# Design review: an antibody Fv against a DUF6457 protein

The target is a DUF6457 domain-containing protein from Actinomycetes, possibly a single domain of it. Its site combines a hydrophobic helical face with charged edges and a neighboring loop.

Target sequence: MSENDEILQDWARRLAERLGVPLEQVPVDDILGLAGVAAHQVIRPAAPLTTYLVGFAAGLSVAGGEGGDRPGPAMELYAEAARRLAHRVAAEREAGESTS

Starting Fv: VH: QVQLQESGPGLVKPSETLSLTCTVSGGSISANLYLWGWIRQPPGKGLEWIGSILHIELTFYNPSLKSRVTISVDTSKNQFSLKMNSMTAADTAVYYCARARILDVKRKKSSVDVAVDYWGQGTLVTVSS VL: QSALTQPPSVSGAPGQRVAISCTGSSANVGDGSYFHWYQQLPRTAPKLLIYGNNKRHSGVPDRFSGSQSGTSASLVITGLQPEDEADYFCQSGDILQDSQVFGTGTKVTVL

Binder residues are marked VH or VL and numbered sequentially along each chain; unmarked residues belong to the target. Initially, VH CDR1 and CDR2 cover the helix from Ala74 to Arg84, while VH CDR3 reaches Pro73, Glu76, Leu77 and the region around Asp30. All structures here are modeled, so every binding effect is a prediction rather than a measurement.

## 1. VH Ile102Pro + Arg107Gly

In CDR3, VH Ile102 rests against Leu77, while VH Arg107 touches Pro27 and forms salt bridges with Asp30 and Glu76. The pair makes predicted binding stronger, and this candidate becomes the incumbent.

The pose shifts: VH Pro102 meets Pro73, VH Gly107 has no stable contact, VH Asp104 reaches Arg70, and the VH Ser110 backbone bonds to Glu76. Reseating the loop may outweigh the lost salt bridges, though neither substitution can be credited alone.

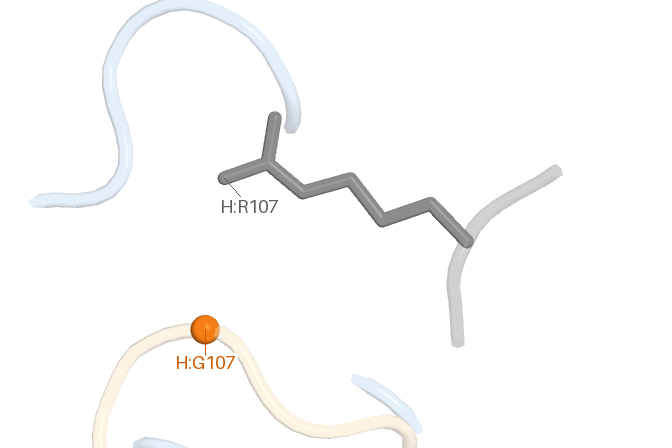
VH Arg107Gly, with the old binder overlaid on the new pose, shows the old side chain in gray and the new in orange, with no target residue (otherwise blue) near enough to draw. Here and below, any dashes link polar atoms that lie close in one sampled model; the text follows the consensus of the predictions, so the two can differ.

## 2. VH Thr59Lys + Asp104Glu

VH Thr59 makes a backbone hydrogen bond to Arg84; VH Asp104 pairs with Arg70 and touches Pro73. The predicted call is neutral, and the incumbent stays.

The Arg84 bond and Arg70 salt bridge both survive, probably because one depends on backbone and the other accepts either acid.

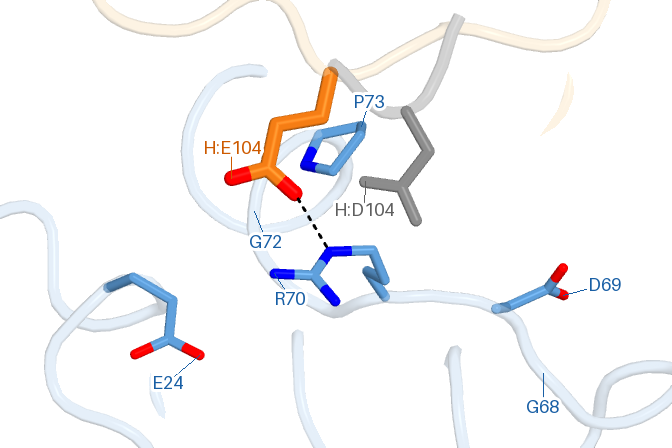
VH Asp104Glu is shown near Asp69, Arg70 and Pro73.

## 3. VH Asn32Arg

VH Asn32, in CDR1, grazes Ser61, Gly64, Gly65 and Asp69. The takeaway is that predicted binding holds steady, so arginine is not adopted.

It adds a salt bridge to Asp69, whose benefit may be offset by desolvating and ordering a long side chain.

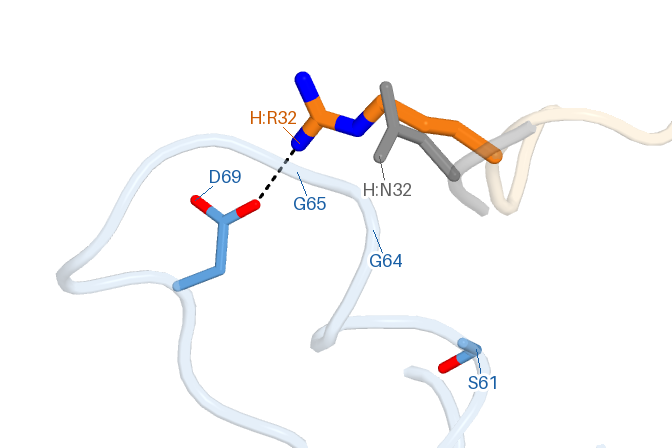
VH Asn32Arg appears beside Ser61, Gly64, Gly65 and Asp69.

## 4. VH Leu33Ile

VH Leu33 lies against Pro73, Ala74, Leu77 and Tyr78. The variant is modeled as an improved binder and becomes the incumbent.

Isoleucine contacts Ser61, Ala74 and Tyr78, and VH His55 now meets Tyr78 too. Since the isomers are equal in size, the gain likely reflects shape.

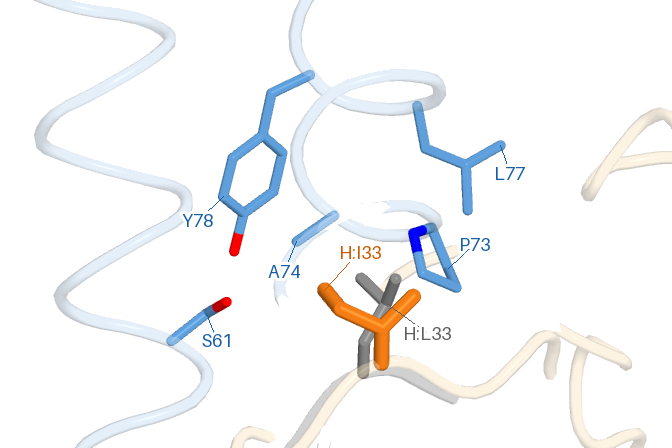
VH Leu33Ile is shown with Ser61, Pro73, Ala74, Leu77 and Tyr78.

## 5. VH Lys109Pro

VH Lys109, in CDR3, only brushes Glu76. For this binder, proline is predicted to hinder binding and is dropped.

Its own contact is equally marginal, while VH His55 loses Tyr78. Proline may restrict the backbone unfavorably here, but the local contacts do not explain the result.

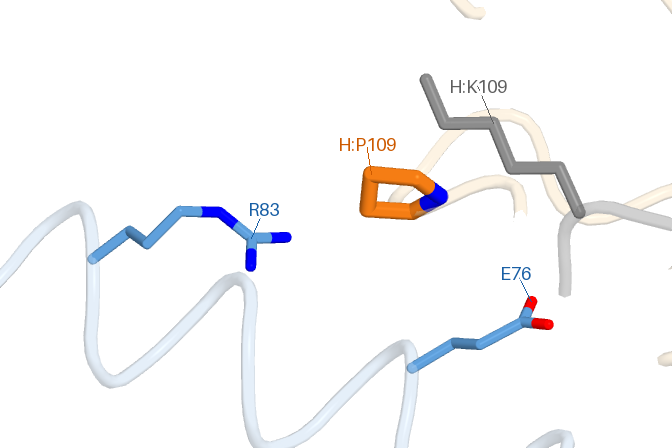
VH Lys109Pro appears near Glu76 and Arg83, with the old binder overlaid on the new pose.

## 6. VH Pro102Asp

VH Pro102 sits against Pro73. Aspartate makes predicted binding far weaker and is rejected.

The candidate cannot be placed reliably on the target. A plausible cause is the cost of burying a charge against a nonpolar patch that accommodates isoleucine or proline.

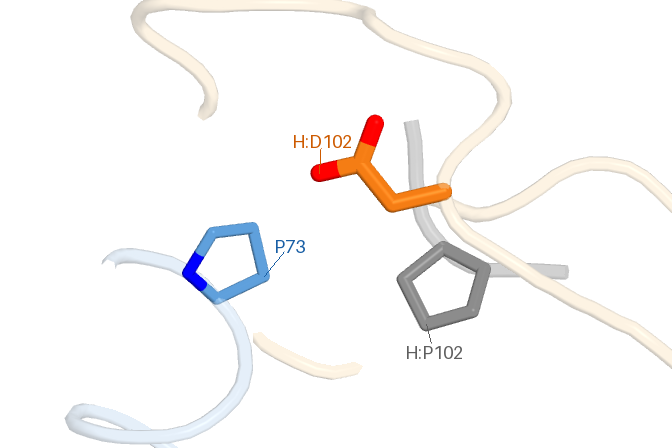
VH Pro102Asp is shown beside Pro73.

## 7. VH Leu35Phe

VH Leu35, in CDR1, scarcely reaches Leu77. The computed call is strongly unfavorable, so leucine stays.

Phenylalanine does engage Leu77, but VH Ile33 loses Ala74, VH His55 loses Tyr78 and VH Leu58 loses Ala81. The larger ring probably wedges its neighbors away from the helix.

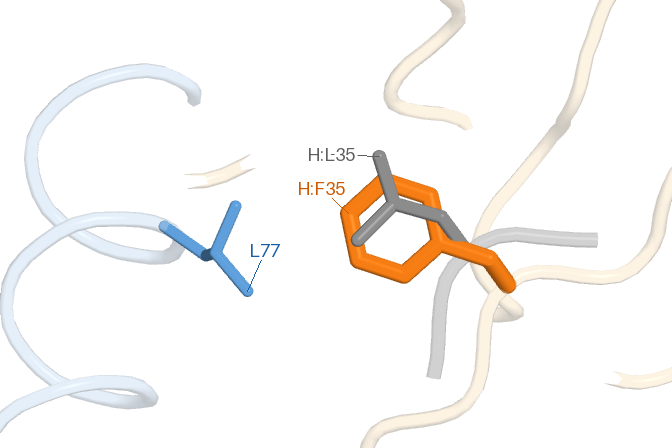
VH Leu35Phe appears next to Leu77.

## 8. VH Ile56Gly

VH Ile56, in CDR2, leans on Tyr78. Here, predicted binding deteriorates sharply, and the incumbent stands.

No dependable pose emerges. Glycine removes the hydrophobic side chain facing the tyrosine and may also loosen the loop.

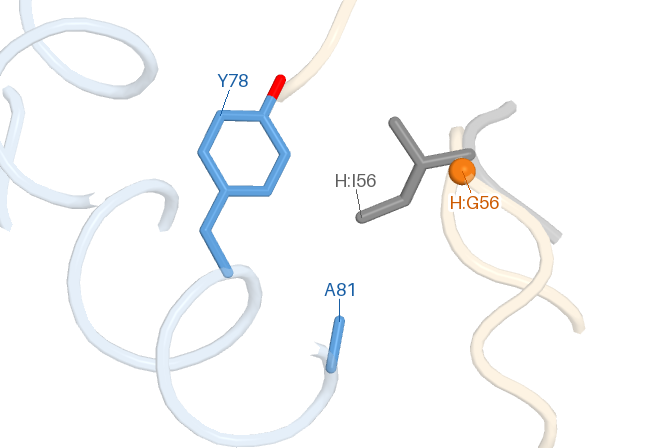
VH Ile56Gly, overlaid on the earlier pose, is shown with Tyr78 and Ala81.

## 9. VL Gly32Asp

VL Gly32, in CDR1, has no persistent target contact. The variant behaves as an improved binder in the prediction and is carried forward.

Aspartate makes no stable contact either. Elsewhere, VH Asn32 bonds to the Ser61 backbone, VH Ile33 gains Leu77 and VH Phe60 gains Glu80, while VH His55, VH Leu58 and VH Ser110 each lose packing. The effect seems indirect, and its cause is unclear.

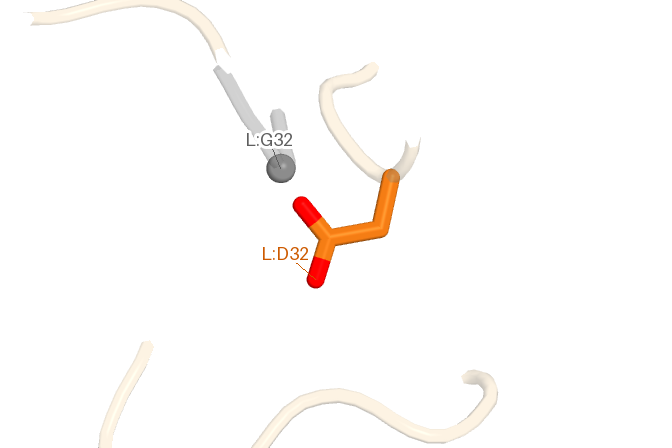
VL Gly32Asp is shown with the old binder overlaid on the new pose and no target residue in drawing range.

## 10. VH Ile33Ser

VH Ile33 now touches Ser61, Ala74, Leu77 and Tyr78. For this binder, serine is predicted to be binding-neutral, and isoleucine is retained.

Serine keeps Ala74 and hydrogen-bonds to Ser61, which may compensate for lost packing against Leu77 and Tyr78.

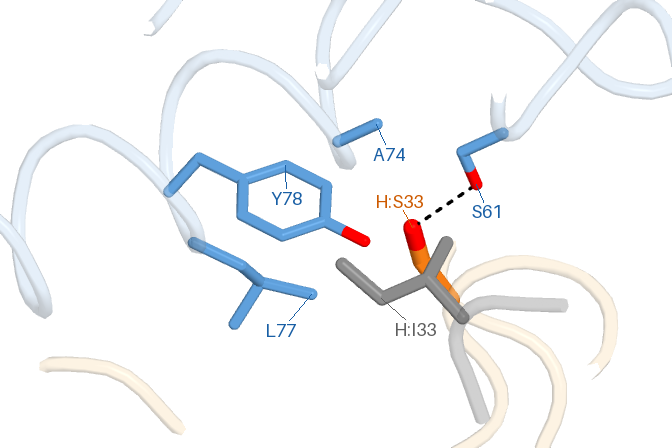
VH Ile33Ser appears among Ser61, Ala74, Leu77 and Tyr78.

## 11. VH Ser110Gly

VH Ser110 bonds to Asp30 and Glu76 through its backbone, and to Asp30 through its hydroxyl. Glycine makes predicted binding no different, so serine stays.

The backbone bonds persist, suggesting that the hydroxyl is dispensable.

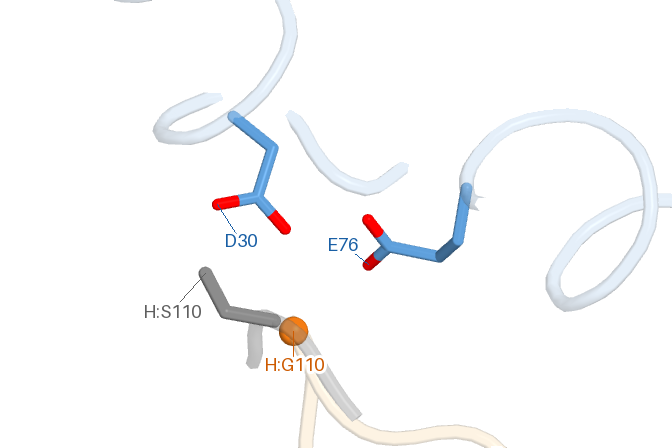
VH Ser110Gly is shown with Asp30 and Glu76.

## 12. VH Asn32Gly

VH Asn32 hydrogen-bonds to the Ser61 backbone in the incumbent. The predicted call is favorable, and this candidate takes over.

Glycine only skims the target, but VH Tyr34 now lies against Glu66 and bonds to its backbone and to Asp69. Since arginine brought no gain here, room or backbone freedom for seating that tyrosine may matter more than direct contact.

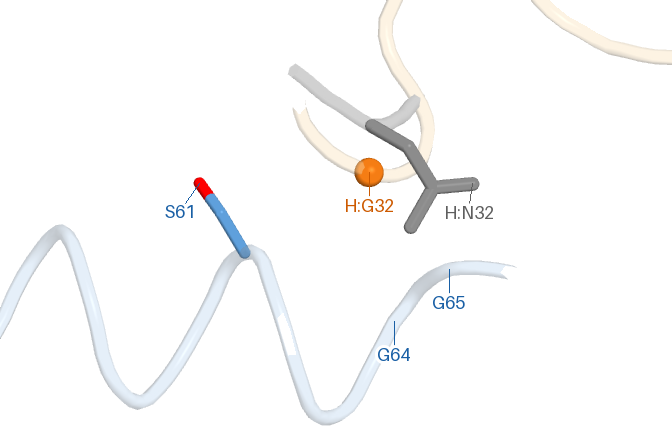
VH Asn32Gly appears near Ser61, Gly64 and Gly65.

## 13. VH Lys109Glu

VH Lys109 now makes only glancing contact with Asp30. The takeaway is that modeled binding holds steady, leaving the incumbent in place.

Glutamate touches Pro27 and Asp29 and bonds to the backbone from Val28 to Asp30. Repulsion from nearby Asp29, Asp30 and Glu76 plausibly cancels those gains.

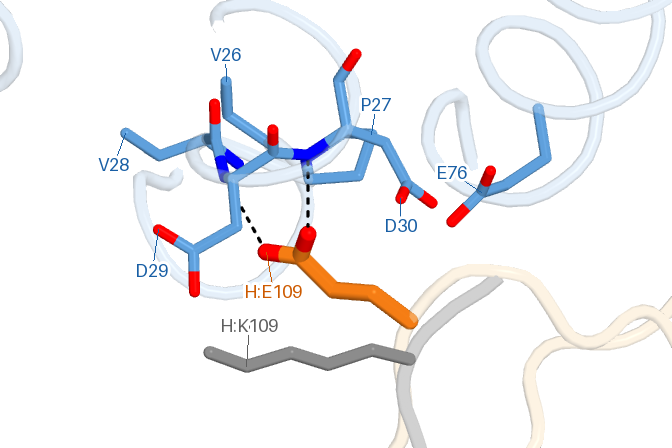
VH Lys109Glu is shown with Val26 through Asp30 and Glu76.

## 14. VH Ile56Trp

VH Ile56 still rests on Tyr78. The variant is modeled as a severely compromised binder and is discarded.

Tryptophan keeps that contact and VH Leu58 regains Leu77, but VH Ile33 loses Leu77 and VH Tyr34 loses its Glu66 backbone bond. Together with the glycine result, this suggests a space suited to a medium-sized hydrophobe.

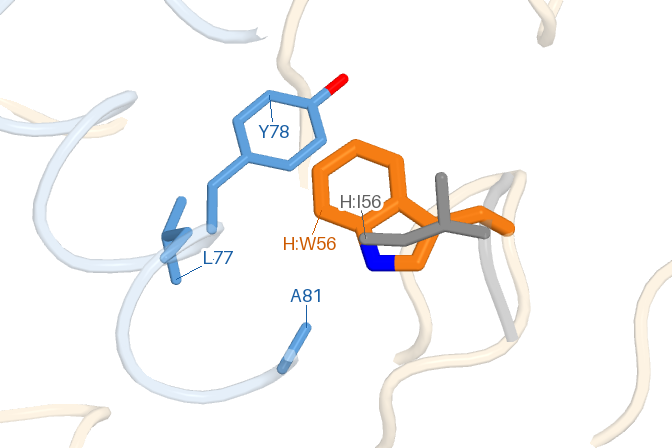
VH Ile56Trp appears beside Leu77, Tyr78 and Ala81.

## 15. VH His55Leu

VH His55, in CDR2, touches Tyr78 only lightly in the incumbent. Leucine is predicted to hinder binding greatly and is not kept.

The resulting pose is uncertain. So faint a contact cannot explain the loss; histidine may instead support the loop's shape.

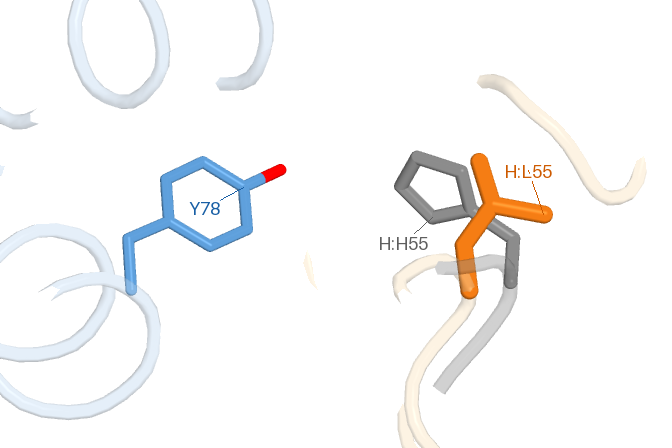
VH His55Leu is shown next to Tyr78.

## 16. VH Arg99Lys

VH Arg99, in CDR3, forms a salt bridge with Glu66. Lysine makes predicted binding weaker, so arginine remains.

Lysine hardly reaches Glu66, and VH Asp117 also loses its unfavorable proximity to that acid. Positive charge alone seems insufficient without arginine's reach and broad guanidinium group.

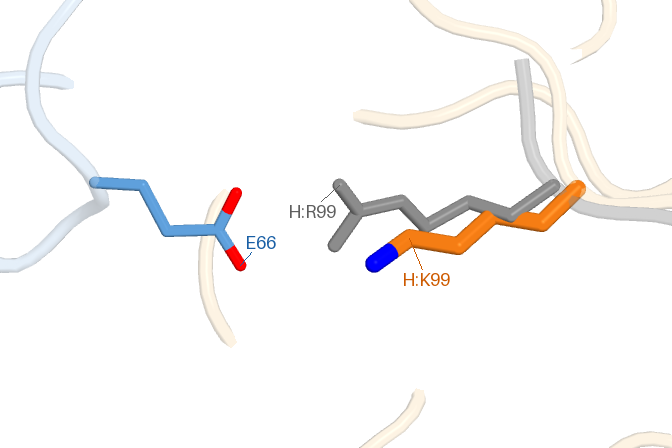
VH Arg99Lys appears with Glu66.

## 17. VH Asp104Gly

VH Asp104 pairs with Arg70 and contacts Pro73. The computed call is unfavorable, and aspartate is retained.

The salt bridge disappears and VH Tyr34 loses its bonds to Glu66 and Asp69, although VH Ser110 gains packing. Given the tolerance of glutamate in candidate 2, negative charge is likely what counts.

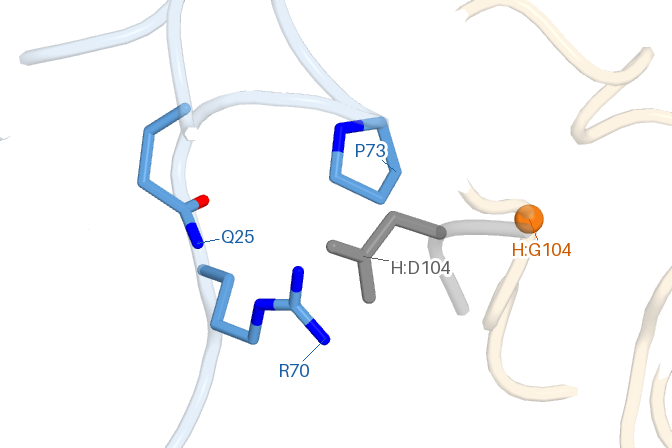
VH Asp104Gly is shown with Gln25, Arg70 and Pro73.

## The resulting design and what the target wants

The best design is candidate 12, carrying VH Asn32Gly + Leu33Ile + Ile102Pro + Arg107Gly and VL Gly32Asp. It is predicted to bind far better than the starting Fv, with a confidently modeled interface.

Final Fv: VH: QVQLQESGPGLVKPSETLSLTCTVSGGSISAGIYLWGWIRQPPGKGLEWIGSILHIELTFYNPSLKSRVTISVDTSKNQFSLKMNSMTAADTAVYYCARARPLDVKGKKSSVDVAVDYWGQGTLVTVSS VL: QSALTQPPSVSGAPGQRVAISCTGSSANVGDDSYFHWYQQLPRTAPKLLIYGNNKRHSGVPDRFSGSQSGTSASLVITGLQPEDEADYFCQSGDILQDSQVFGTGTKVTVL

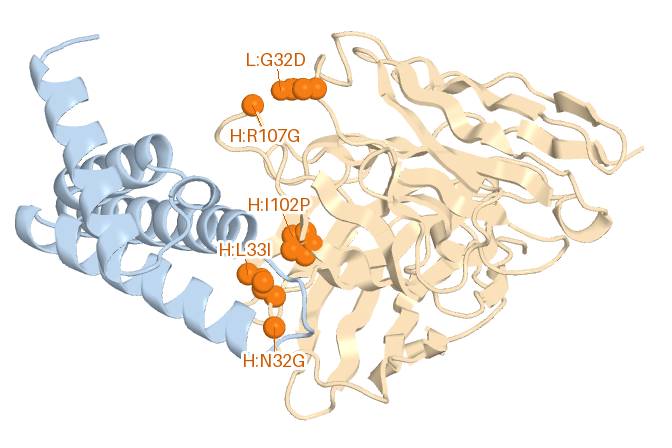
The final complex shows the target in pale blue, the binder in pale orange and the substituted side chains as orange spheres.

The predictions favor closely fitted nonpolar side chains along the helix bearing Pro73, Leu77 and Tyr78. VH Ile33, VH Ile56 and VH Pro102 supply these, alongside the unvaried VH Leu54, VH Leu58 and VH Phe60; a hydrogen-bonding serine also serves at VH position 33.

At the target's loop, they favor complementary polar partners: VH Arg99 for Glu66, an acid at VH position 104 for Arg70, and glycine at VH position 32, near VH Tyr34. VH Arg101 also pairs with Glu66 and Asp69. VH positions 59 and 110 bond through backbone and tolerate the replacements tried, while VH His55 and VL Asp32 are favored despite little or no direct contact.

The predictions disfavor aromatic bulk at VH positions 35 and 56, glycine at VH positions 56 and 104, aspartate at VH position 102 and proline at VH position 109. A new contact is best judged by what happens to the rest of the interface.